Designing an antibody against an Ohtaekwangia thioredoxin family protein

How does an antibody cover oily side chains without stranding the polar groups beside them? This site, on a thioredoxin family protein from Ohtaekwangia sp., mixes isoleucine, proline and methionine with acidic residues and exposed backbone. All structures and outcomes here are computed by a model, not measured.

Target: MESLKHVTGIHPGISLQGFSLIYLYTDWCIPCAMMAPVLDNFSKSTNTTVIPVNIEKRPAEASIFEVYDIPTFILFKDAEVVWQHSGIISETTLREIVQSIQKTQ

Starting antibody Fv: VH: QVQLQETGGGLVQPGGSMKISCVTSGFTSRRYRISWVRQSPGKGLEWVAEIPSKSSGGTTYYAPSVKGRFTVSRDDSQNMVYLQMNNLRAEDTGIYYCAQLDTRSYALDYWGQGTTVTVSS VL: DIVLTQTPLTLPVSPGQRATISCRASQSLTFNGYALFNWYQQKPGQPPKLLVHAVSILHSGVPARFSGSGSGTDFTLTIHPVEPEDFATYYCQQANYGTSTFGGGTKLEIK

The predicted pose of the binder on its target:
């Protein structure tokens, strides 16, 4: 029951196994608009589920992560946070983070 | 309304250390992101360091020229952002500004007046 | 790091004329139709002041005689007509990809 309570405090779209990326954004955010092709390519190349959370339209969901800088990325592996970043980021860096985490298994 | 004010500059010898501060006021929340930018006659404006809001995981960012020597931190209960500068060099001499990064545009929309750091024998 | 090269270093103009300031990036900054590319004005003894963000969007309170444009590696700030209060130093800035950088500045001087 304790592990289920920890999981229920996390966004329901996060996979219990494998990689999930929470993407915190707003409408009218220029750096957020730039990130769309990066996230699409990252999702396909690493088989990572990308879960967008609009912090203005869904503030309760966003408050779970206690993050309000945009864009913000929270990477989960097996439902555990393994990396977090605020600001734009290259596709190459995202892939390197995933590869690094896979190698430490 | 939003105001930023740097303090703590002065004269320091090469190899020395100094801590400068940015006093923040007028923000409607503690969700603000601060950059340190310095200016010298020889190099113009140079981005130095950046600290996101505490709620954004707290990862700090540094220019290559200062990485490993400078540390940015914040104390939101006191509305303070700090820049600890260690192993100072002559090329670190300049006016140090704190400025707010607007995360919707990634532009520096509010600036302090600056504090002068002089690294000299 | 992305290098921003501003030209000219000094731009003499007369009030009422057009001033065009160029900034060239060492690599393309345009990404999905946007660039995190900004312009600042600085007068002696003052901090820089934001003029333009996202290439072409005027900051609140900036007069319409200022305009920004460009894409890829080439960006411009245009002032038309130049007013006496516009004589200052102008800096470009990129904010893409972690480390931010500034151009070396262009001093707008009375001719």
């Amino acid at each position: 029951m304790e592990s289920l309570k920890h999981v229920t405090g996390i966004h329901p779209g996060i996979s219990l196994q494998g990689f999930s990326l929470i993407y915190l954004y707003t409408d009218w955010c220029i750096p957020c608009a730039m990130m769309a092709p990066v996230l699409d390519n990252f999702s396909k190349s690493t088989n990572t589920t990308v879960i967008p959370v609009n912090i203005e339209k869904r503030p309760a969901e966003a408050s779970i992560f206690e993050v309000y800088d945009i864009p913000t990325f929270i990477l989960f592996k097996d439902a555990e946070v393994v990396w977090q970043h605020s600001g734009i980021i290259s596709e190459t860096t995202l892939r390197e983070i995933v590869q690094s985490i896979q190698k430490t298994q | 309304q939003v105001q930023l004010q740097e303090t703590g500059g002065g004269l320091v010898q090469p190899g020395g250390s100094m801590k400068i501060s940015c006093v923040t006021s007028g923000f409607t929340s503690r969700r603000y992101r601060i950059s340190w930018v310095r200016q010298s006659p020889g190099k113009g404006l140079e981005w130095v360091a950046e600290i996101p809001s505490k709620s954004s995981g707290g990862t700090t960012y540094y220019a290559p020229s200062v990485k490993g020597r400078f540390t940015v931190s914040r104390d939101d209960s006191q509305n303070m952002v700090y820049l600890q500068m260690n192993n100072l060099r002559a090329e670190d001499t300049g006016i140090y500004y704190c400025a707010q990064l607007d995360t919707r545009s990634y532009a520096l929309d509010y600036w302090g007046q600056g504090t002068t750091v002089t690294v000299s024998s | 790091d992305i290098v921003l090269t501003q030209t000219p270093l000094t731009l003499p103009v007369s009030p009422g004329q057009r001033a065009t300031i160029s900034c060239r990036a060492s690599q393309s900054l345009t990404f999905n139709g946007y660039a995190l590319f900004n312009w600042y004005q600085q007068k002696p003894g003052q901090p820089p002041k934001l003029l333009v963000h996202a290439v072409s969007i005027l900051h609140s309170g900036v007069p319409a005689r200022f305009s920004g444009s460009g894409s890829g590696t080439d960006f411009t700030l245009t002032i038309h007509p130049v007013e006496p209060e516009d004589f200052a130093t102008y800096y470009c800035q990129q904010a893409n990809y972690g480390t931010s950088t500034f151009g070396g500045g262009t001093k707008l001087e009375i001719k």

Numbering runs sequentially along each chain, not by an antibody scheme. Binder residues are labelled heavy or light; all others are the target's. The starting Fv is the initial working design.

1. What follows from heavy S55L + light L36W? Heavy Ser55 rests on Tyr68, and light Leu36 on Ile30, Pro31, Met34 and Ile88. Result: the variant scores far below the working design, with no reliable docking. Either larger side chain may crowd its site.

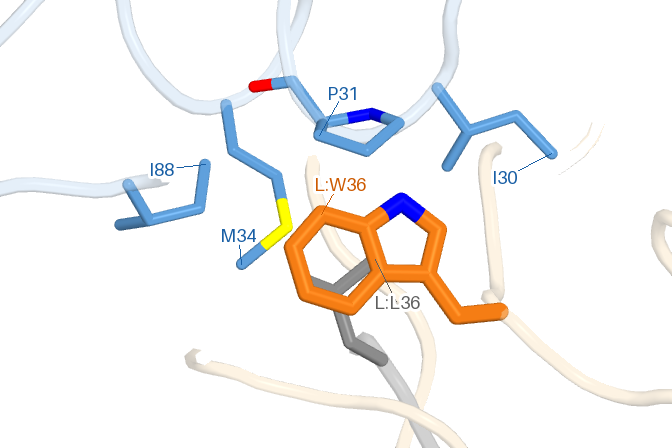
Light L36W beside Ile30, Pro31, Met34 and Ile88, with the old side chain gray, the new one orange and target residues blue. These views use one predicted model apiece and draw its polar contacts as dashes; some don't hold up in repeat predictions, and the text doesn't count them.

2. How does heavy R31P + T103S + Y106L fare? Heavy Arg31 lies against Tyr68, heavy Thr103 grazes Asp69 and Ile70, and heavy Tyr106 covers Pro31 and hydrogen-bonds to the Gly87 backbone. Result: it underperforms badly in silico, and the model cannot place it confidently. Losing tyrosine's ring and hydroxyl could be responsible, as could proline's constraint on the loop.

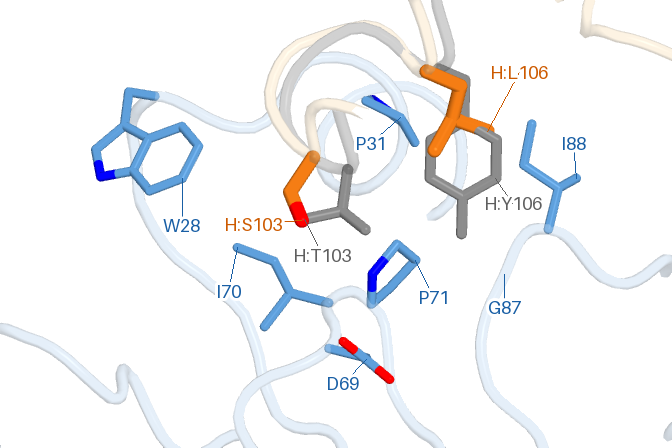
Heavy Y106L + T103S near Pro31, Asp69, Ile70 and Gly87.

3. What about heavy G57R with light F31W + Y97D? Heavy Gly57 brushes Gln84, light Phe31 meets Met34, Pro37 and Val38, and light Tyr97 meets Ser90. Result: the score is about level, and the working design stays. Heavy Arg57 reaches Leu4 and Gln84, and light Trp31 lies on Met34 and Ile88 through Ser90. Light Asp97 makes little contact and heavy Ser56 loses a hydrogen bond, so gains and losses may cancel.

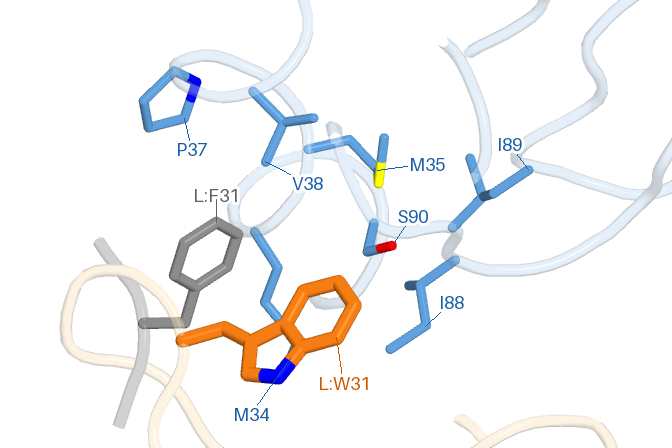
Light F31W among Met34, Pro37, Val38 and Ile88.

4. What happens with heavy R31V + S55R and light L36F? Both original heavy residues contact Tyr68, while light Leu36 sits on the hydrophobic patch around Met34. Result: the score falls far below the working design's. Without a dependable pose, the cause cannot be separated among the three.

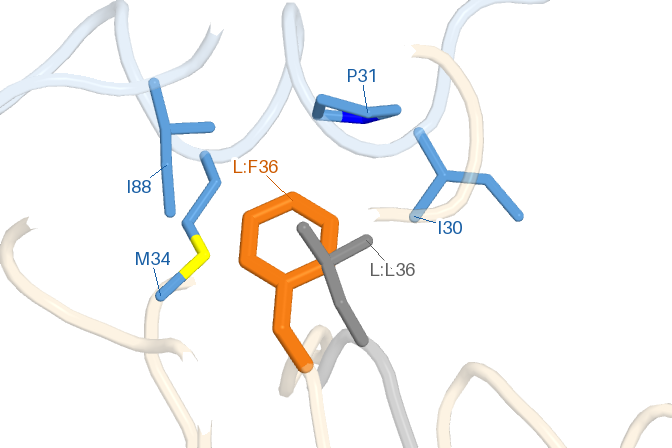
Light L36F facing Ile30, Pro31, Met34 and Ile88.

5. Where does light N32L + Y34L + I57G lead? Light Asn32 hydrogen-bonds to the Ala33 backbone, light Tyr34 covers Ile30, Ala33 and Met34, and light Ile57 skims Ile30. Result: it scores far lower, and its placement is uncertain. Leucine supplies neither that hydrogen bond nor a flat ring, which may matter against this helix.

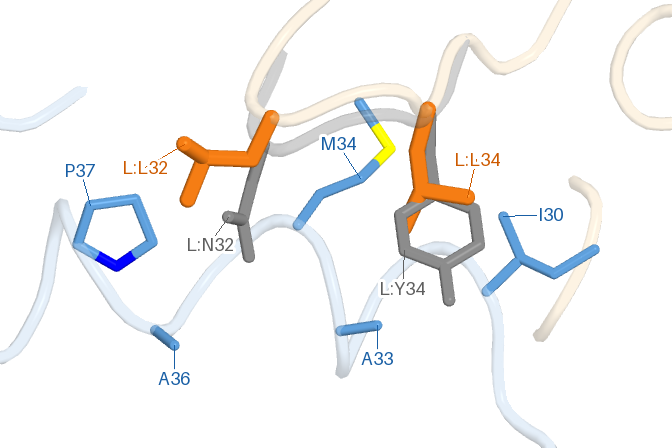
Light Y34L + N32L, overlaid on the working design's pose, near Ile30, Ala33, Met34 and Pro37.

6. How does heavy T103L with light G98N compare? Heavy Thr103 lightly touches Cys29, Pro31, Asp69 and Ile70; light Gly98 has no consistent contact. Result: the pair underperforms in silico. No trustworthy pose emerges to explain why.

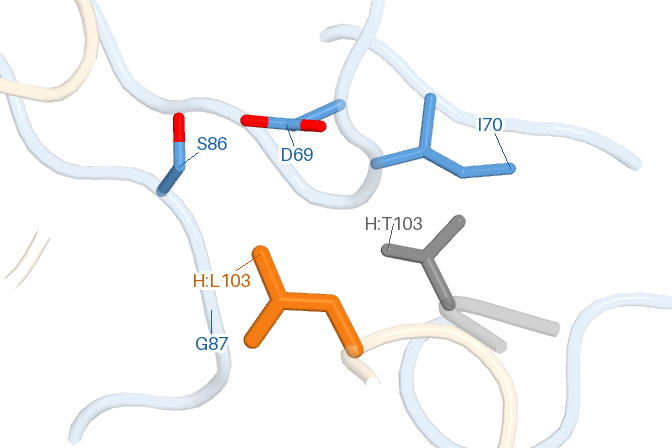
Heavy T103L near Asp69, Ile70, Ser86 and Gly87.

7. What does light F31V + N32S + G98N do? Light Phe31 and Asn32 lie along the helix bearing Ala33 and Pro37, while light Gly98 is unengaged. Result: the variant outperforms in silico and becomes the working design. Light Val31 keeps the Met34 contact, light Ser32 hydrogen-bonds to the Met34 backbone, and light Asn98 to the Ser86 backbone. Smaller side chains may seat the loop better, though the three share the credit.

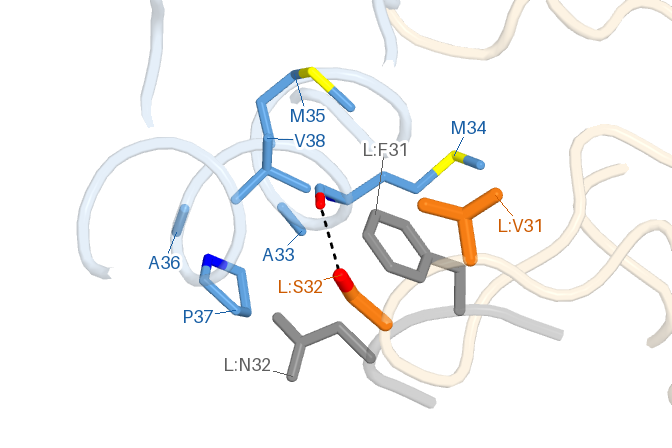
Light N32S + F31V along Ala33, Met34, Pro37 and Val38.

8. What comes of heavy R104N with light A54M + I57L? Heavy Arg104 forms a salt bridge with Glu56 and pairs its backbone with Ile30's. Light Ala54 rests on Ile30, which light Ile57 grazes. Result: it scores below the working design. Light Met54 still meets Ile30 and light Leu57 does not. Heavy Asn104 merely brushes Pro31, and heavy Ser56 releases Asp69. The lost polar contacts are a plausible cause.

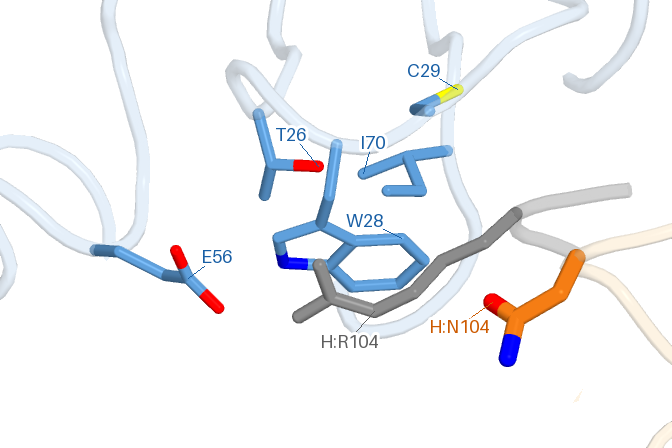
Heavy R104N near Trp28, Cys29 and Glu56.

9. How about heavy S55Y with light Y97F? Heavy Ser55 now only skims Glu66 through Tyr68 and Gln84; light Tyr97 lies on Ile88 and Ile89. Result: the variant underperforms in silico. Heavy Tyr55 gains packing and a backbone hydrogen bond with Tyr68, but light Phe97 keeps only Ile88, light Asn98 loses Ser86, and light Leu36 loses Ile30. A local gain may come at the other chain's expense.

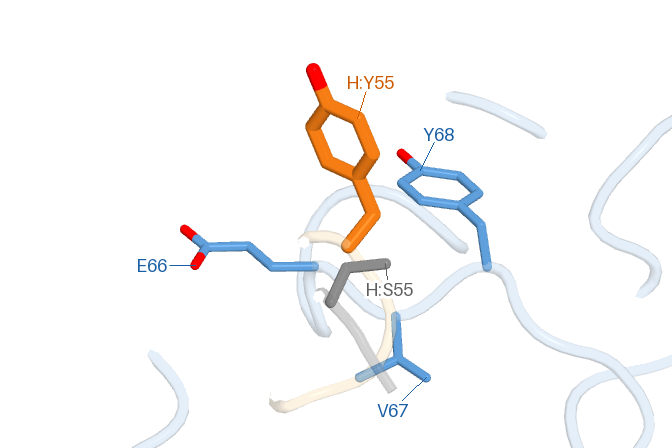
Heavy S55Y beside Glu66, Val67 and Tyr68.

10. What follows from heavy G57R + Y106N and light N96E? Heavy Gly57 grazes Gln84, heavy Tyr106 covers Pro31, and light Asn96 meets Ile88. Result: the score drops far below the working design's, without convincing docking. Removing a ring from Pro31 and putting charge beside Ile88 could both be costly.

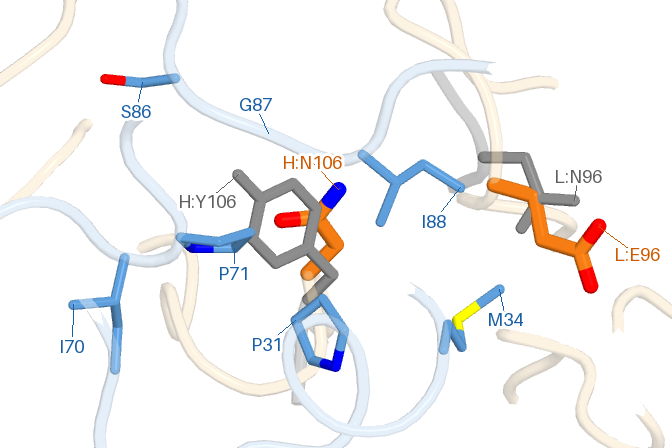
Heavy Y106N and light N96E, overlaid on the working design's pose, near Pro31, Gly87 and Ile88.

11. How does heavy S105L + Y106L with light N96Y fare? Heavy Ser105 brushes Pro31 beside heavy Tyr106, and light Asn96 contacts Ile88. Result: it underperforms heavily in silico, again with no settled pose. Hydrophobic replacements fail here too, suggesting that shape matters, although neither heavy Tyr106 nor light Asn96 is changed alone.

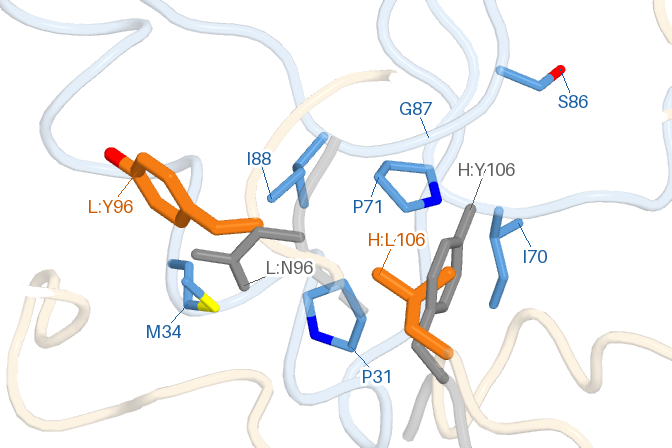
Heavy Y106L and light N96Y around Pro31, Ile70 and Ile88.

12. What happens with heavy P52V and light S32N + Y34H? Heavy Pro52 skims Asp69, light Ser32 hydrogen-bonds to the Met34 backbone, and light Tyr34 covers Ile30, Ala33 and Met34. Result: this scores below the working design. Heavy Val52 and light His34 keep their predecessors' contacts, while light Asn32 returns to the Ala33 backbone. That switch, or polar histidine on an oily surface, may explain the decline.

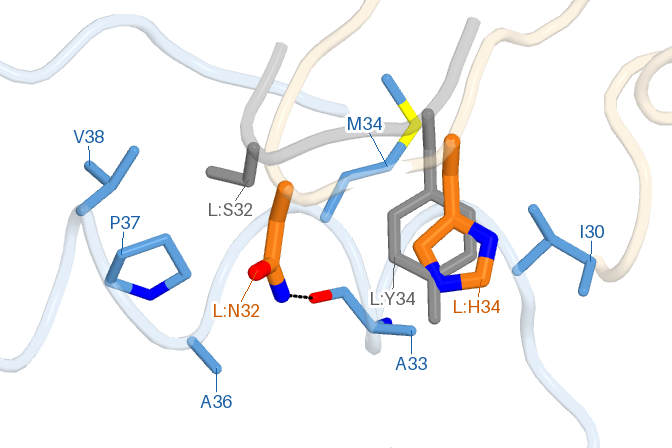
Light S32N + Y34H against Ile30, Ala33, Met34 and Pro37.

13. What about heavy T103I with light Y34F + N98G? Heavy Thr103 sits loosely by Ile70, light Tyr34 lies on the Met34 helix, and light Asn98 bonds to the Ser86 backbone. Result: the variant scores far lower and cannot be positioned reliably. Glycine cannot supply the side-chain hydrogen bond, but the other substitutions remain suspects.

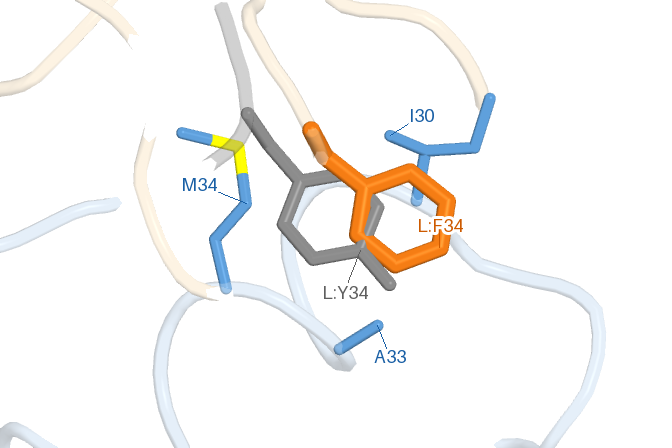
Light Y34F over Ile30, Ala33 and Met34.

14. Where does heavy T103V with light A54W lead? Heavy Thr103 makes only glancing contacts, and light Ala54 sits against Ile30. Result: it underperforms by a wide margin in silico, with no credible pose. Tryptophan may overfill alanine's space, or valine may miss threonine's hydroxyl.

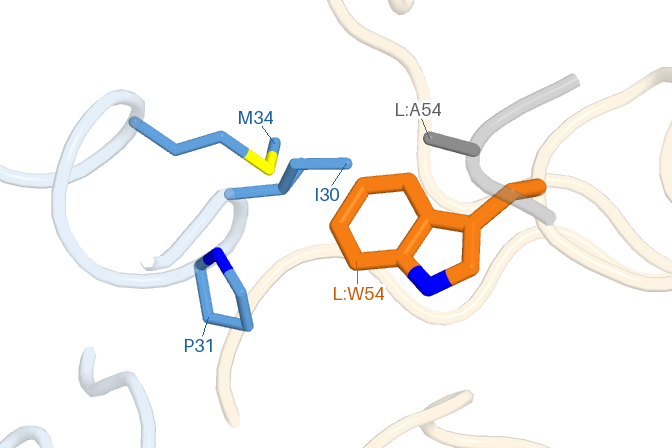
Light A54W near Ile30, Pro31 and Met34.

15. How does heavy G57T with light L36F + N98D compare? Heavy Gly57 brushes Gln84, light Leu36 covers Ile30, Pro31 and Met34, and light Asn98 bonds to Ser86. Result: it roughly ties, and the working design stays. The pose shifts: heavy Thr57 hydrogen-bonds to Trp83 and Gln84, light Asp98 to Ser90 and Thr93, and light Phe36 adds Ile88. Heavy Ser56 and Arg104 lose their bonds to Asp69 and Ile30, apparently offsetting the gains.

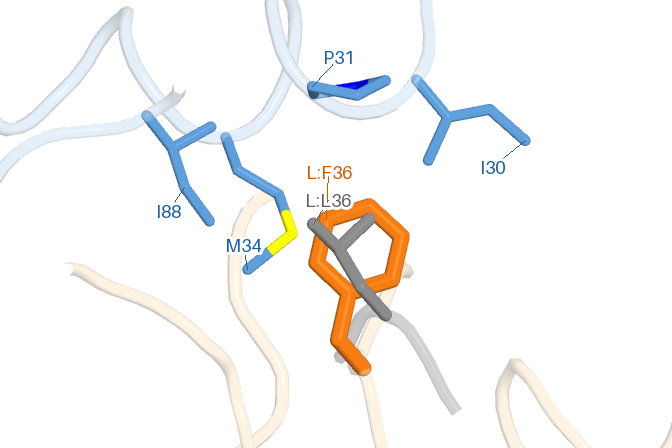
Light L36F amid Ile30, Pro31, Met34 and Ile88.

16. What does heavy R31Y + T103L do? Heavy Arg31 lies on Tyr68, and heavy Thr103 hardly reaches Asp69 and Ile70. Result: the pair scores above the working design and replaces it. Heavy Tyr31 spans Ile55 and Tyr68, and heavy Leu103 packs against Asp69 and Ile70. Fuller packing seems to outweigh losing heavy Arg104's salt bridge and light Leu36's Ile30 contact. The same leucine appears in variant 6, which underperforms, so its surroundings probably matter.

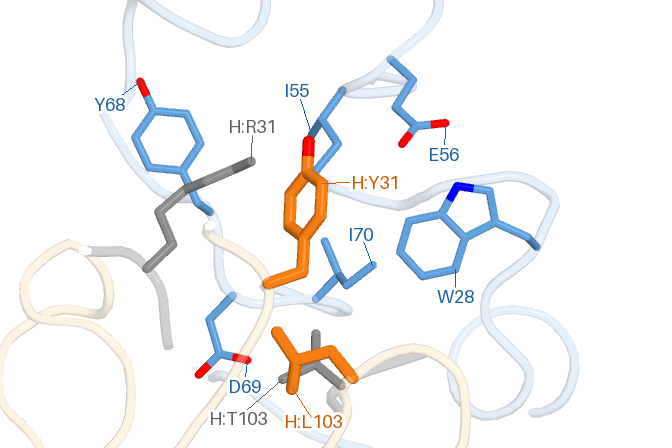
Heavy T103L + R31Y near Ile55, Tyr68, Asp69 and Ile70.

17. What comes of heavy D109N with light Y34F + H59A? Light Tyr34 covers Ile30, Ala33 and Met34; heavy Asp109 and light His59 have no consistent target contact. Result: the variant outperforms in silico and is carried forward. Light Phe34 keeps the same partners and the other two remain unengaged, while heavy Arg30 gains a hydrogen bond to Tyr68 and heavy Pro52 settles on Asp69. The contacts do not reveal which substitution helps. Y34F also appears in variant 13, so it guarantees nothing.

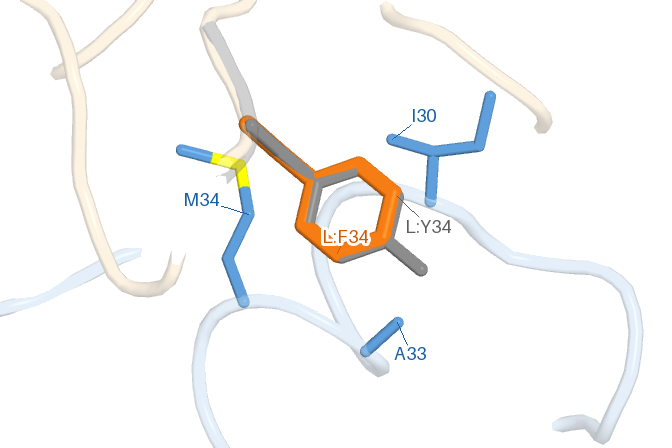
Light Y34F facing Ile30, Ala33 and Met34.

The best design carries heavy R31Y + T103L + D109N and light F31V + N32S + Y34F + H59A + G98N. It scores far above the start, with a confidently predicted interface.

Final design: VH: QVQLQETGGGLVQPGGSMKISCVTSGFTSRYYRISWVRQSPGKGLEWVAEIPSKSSGGTTYYAPSVKGRFTVSRDDSQNMVYLQMNNLRAEDTGIYYCAQLDLRSYALNYWGQGTTVTVSS VL: DIVLTQTPLTLPVSPGQRATISCRASQSLTVSGFALFNWYQQKPGQPPKLLVHAVSILASGVPARFSGSGSGTDFTLTIHPVEPEDFATYYCQQANYNTSTFGGGTKLEIK

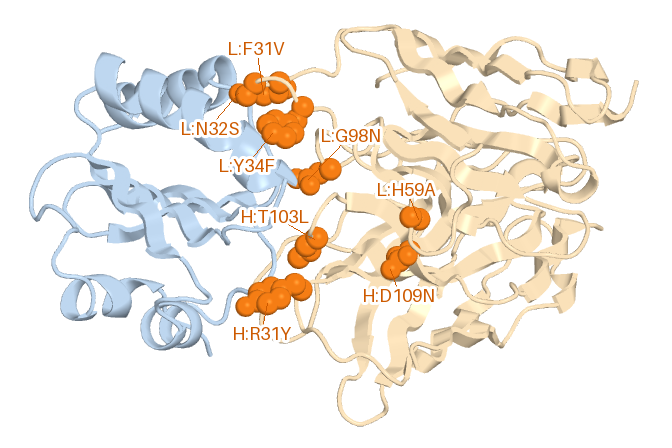
The final complex, target pale blue and binder pale orange, with side chains that differ from the start as orange spheres.

What does this target want? The predictions favor hydrophobic cover over Ile30, Pro31, Met34 and Ile88, supplied by aromatic heavy Tyr106, light Phe34 and light Tyr97, together with light Leu36 and compact light Val31. On the neighboring surface, they favor an aromatic ring at heavy 31 against Trp28, Ile55 and Tyr68, and leucine at heavy 103 against Ile70.

Polar groups complete the modelled fit. Heavy Arg33 pairs with Asp69, heavy Arg30 bonds to Tyr68, and heavy Arg104 holds the Trp28 and Ile30 backbone. Small polar light Ser32 and Asn98 reach the Met34 and Ser86 backbone, while light Asn96 rests on Ile88.

The predictions disfavor variants that replace heavy Tyr106, heavy Arg104 or light Asn96, or that enlarge heavy Ser55 or light Ala54. Because every substitution comes with others, these cautions are inferences, and an added contact is best judged by what it displaces elsewhere.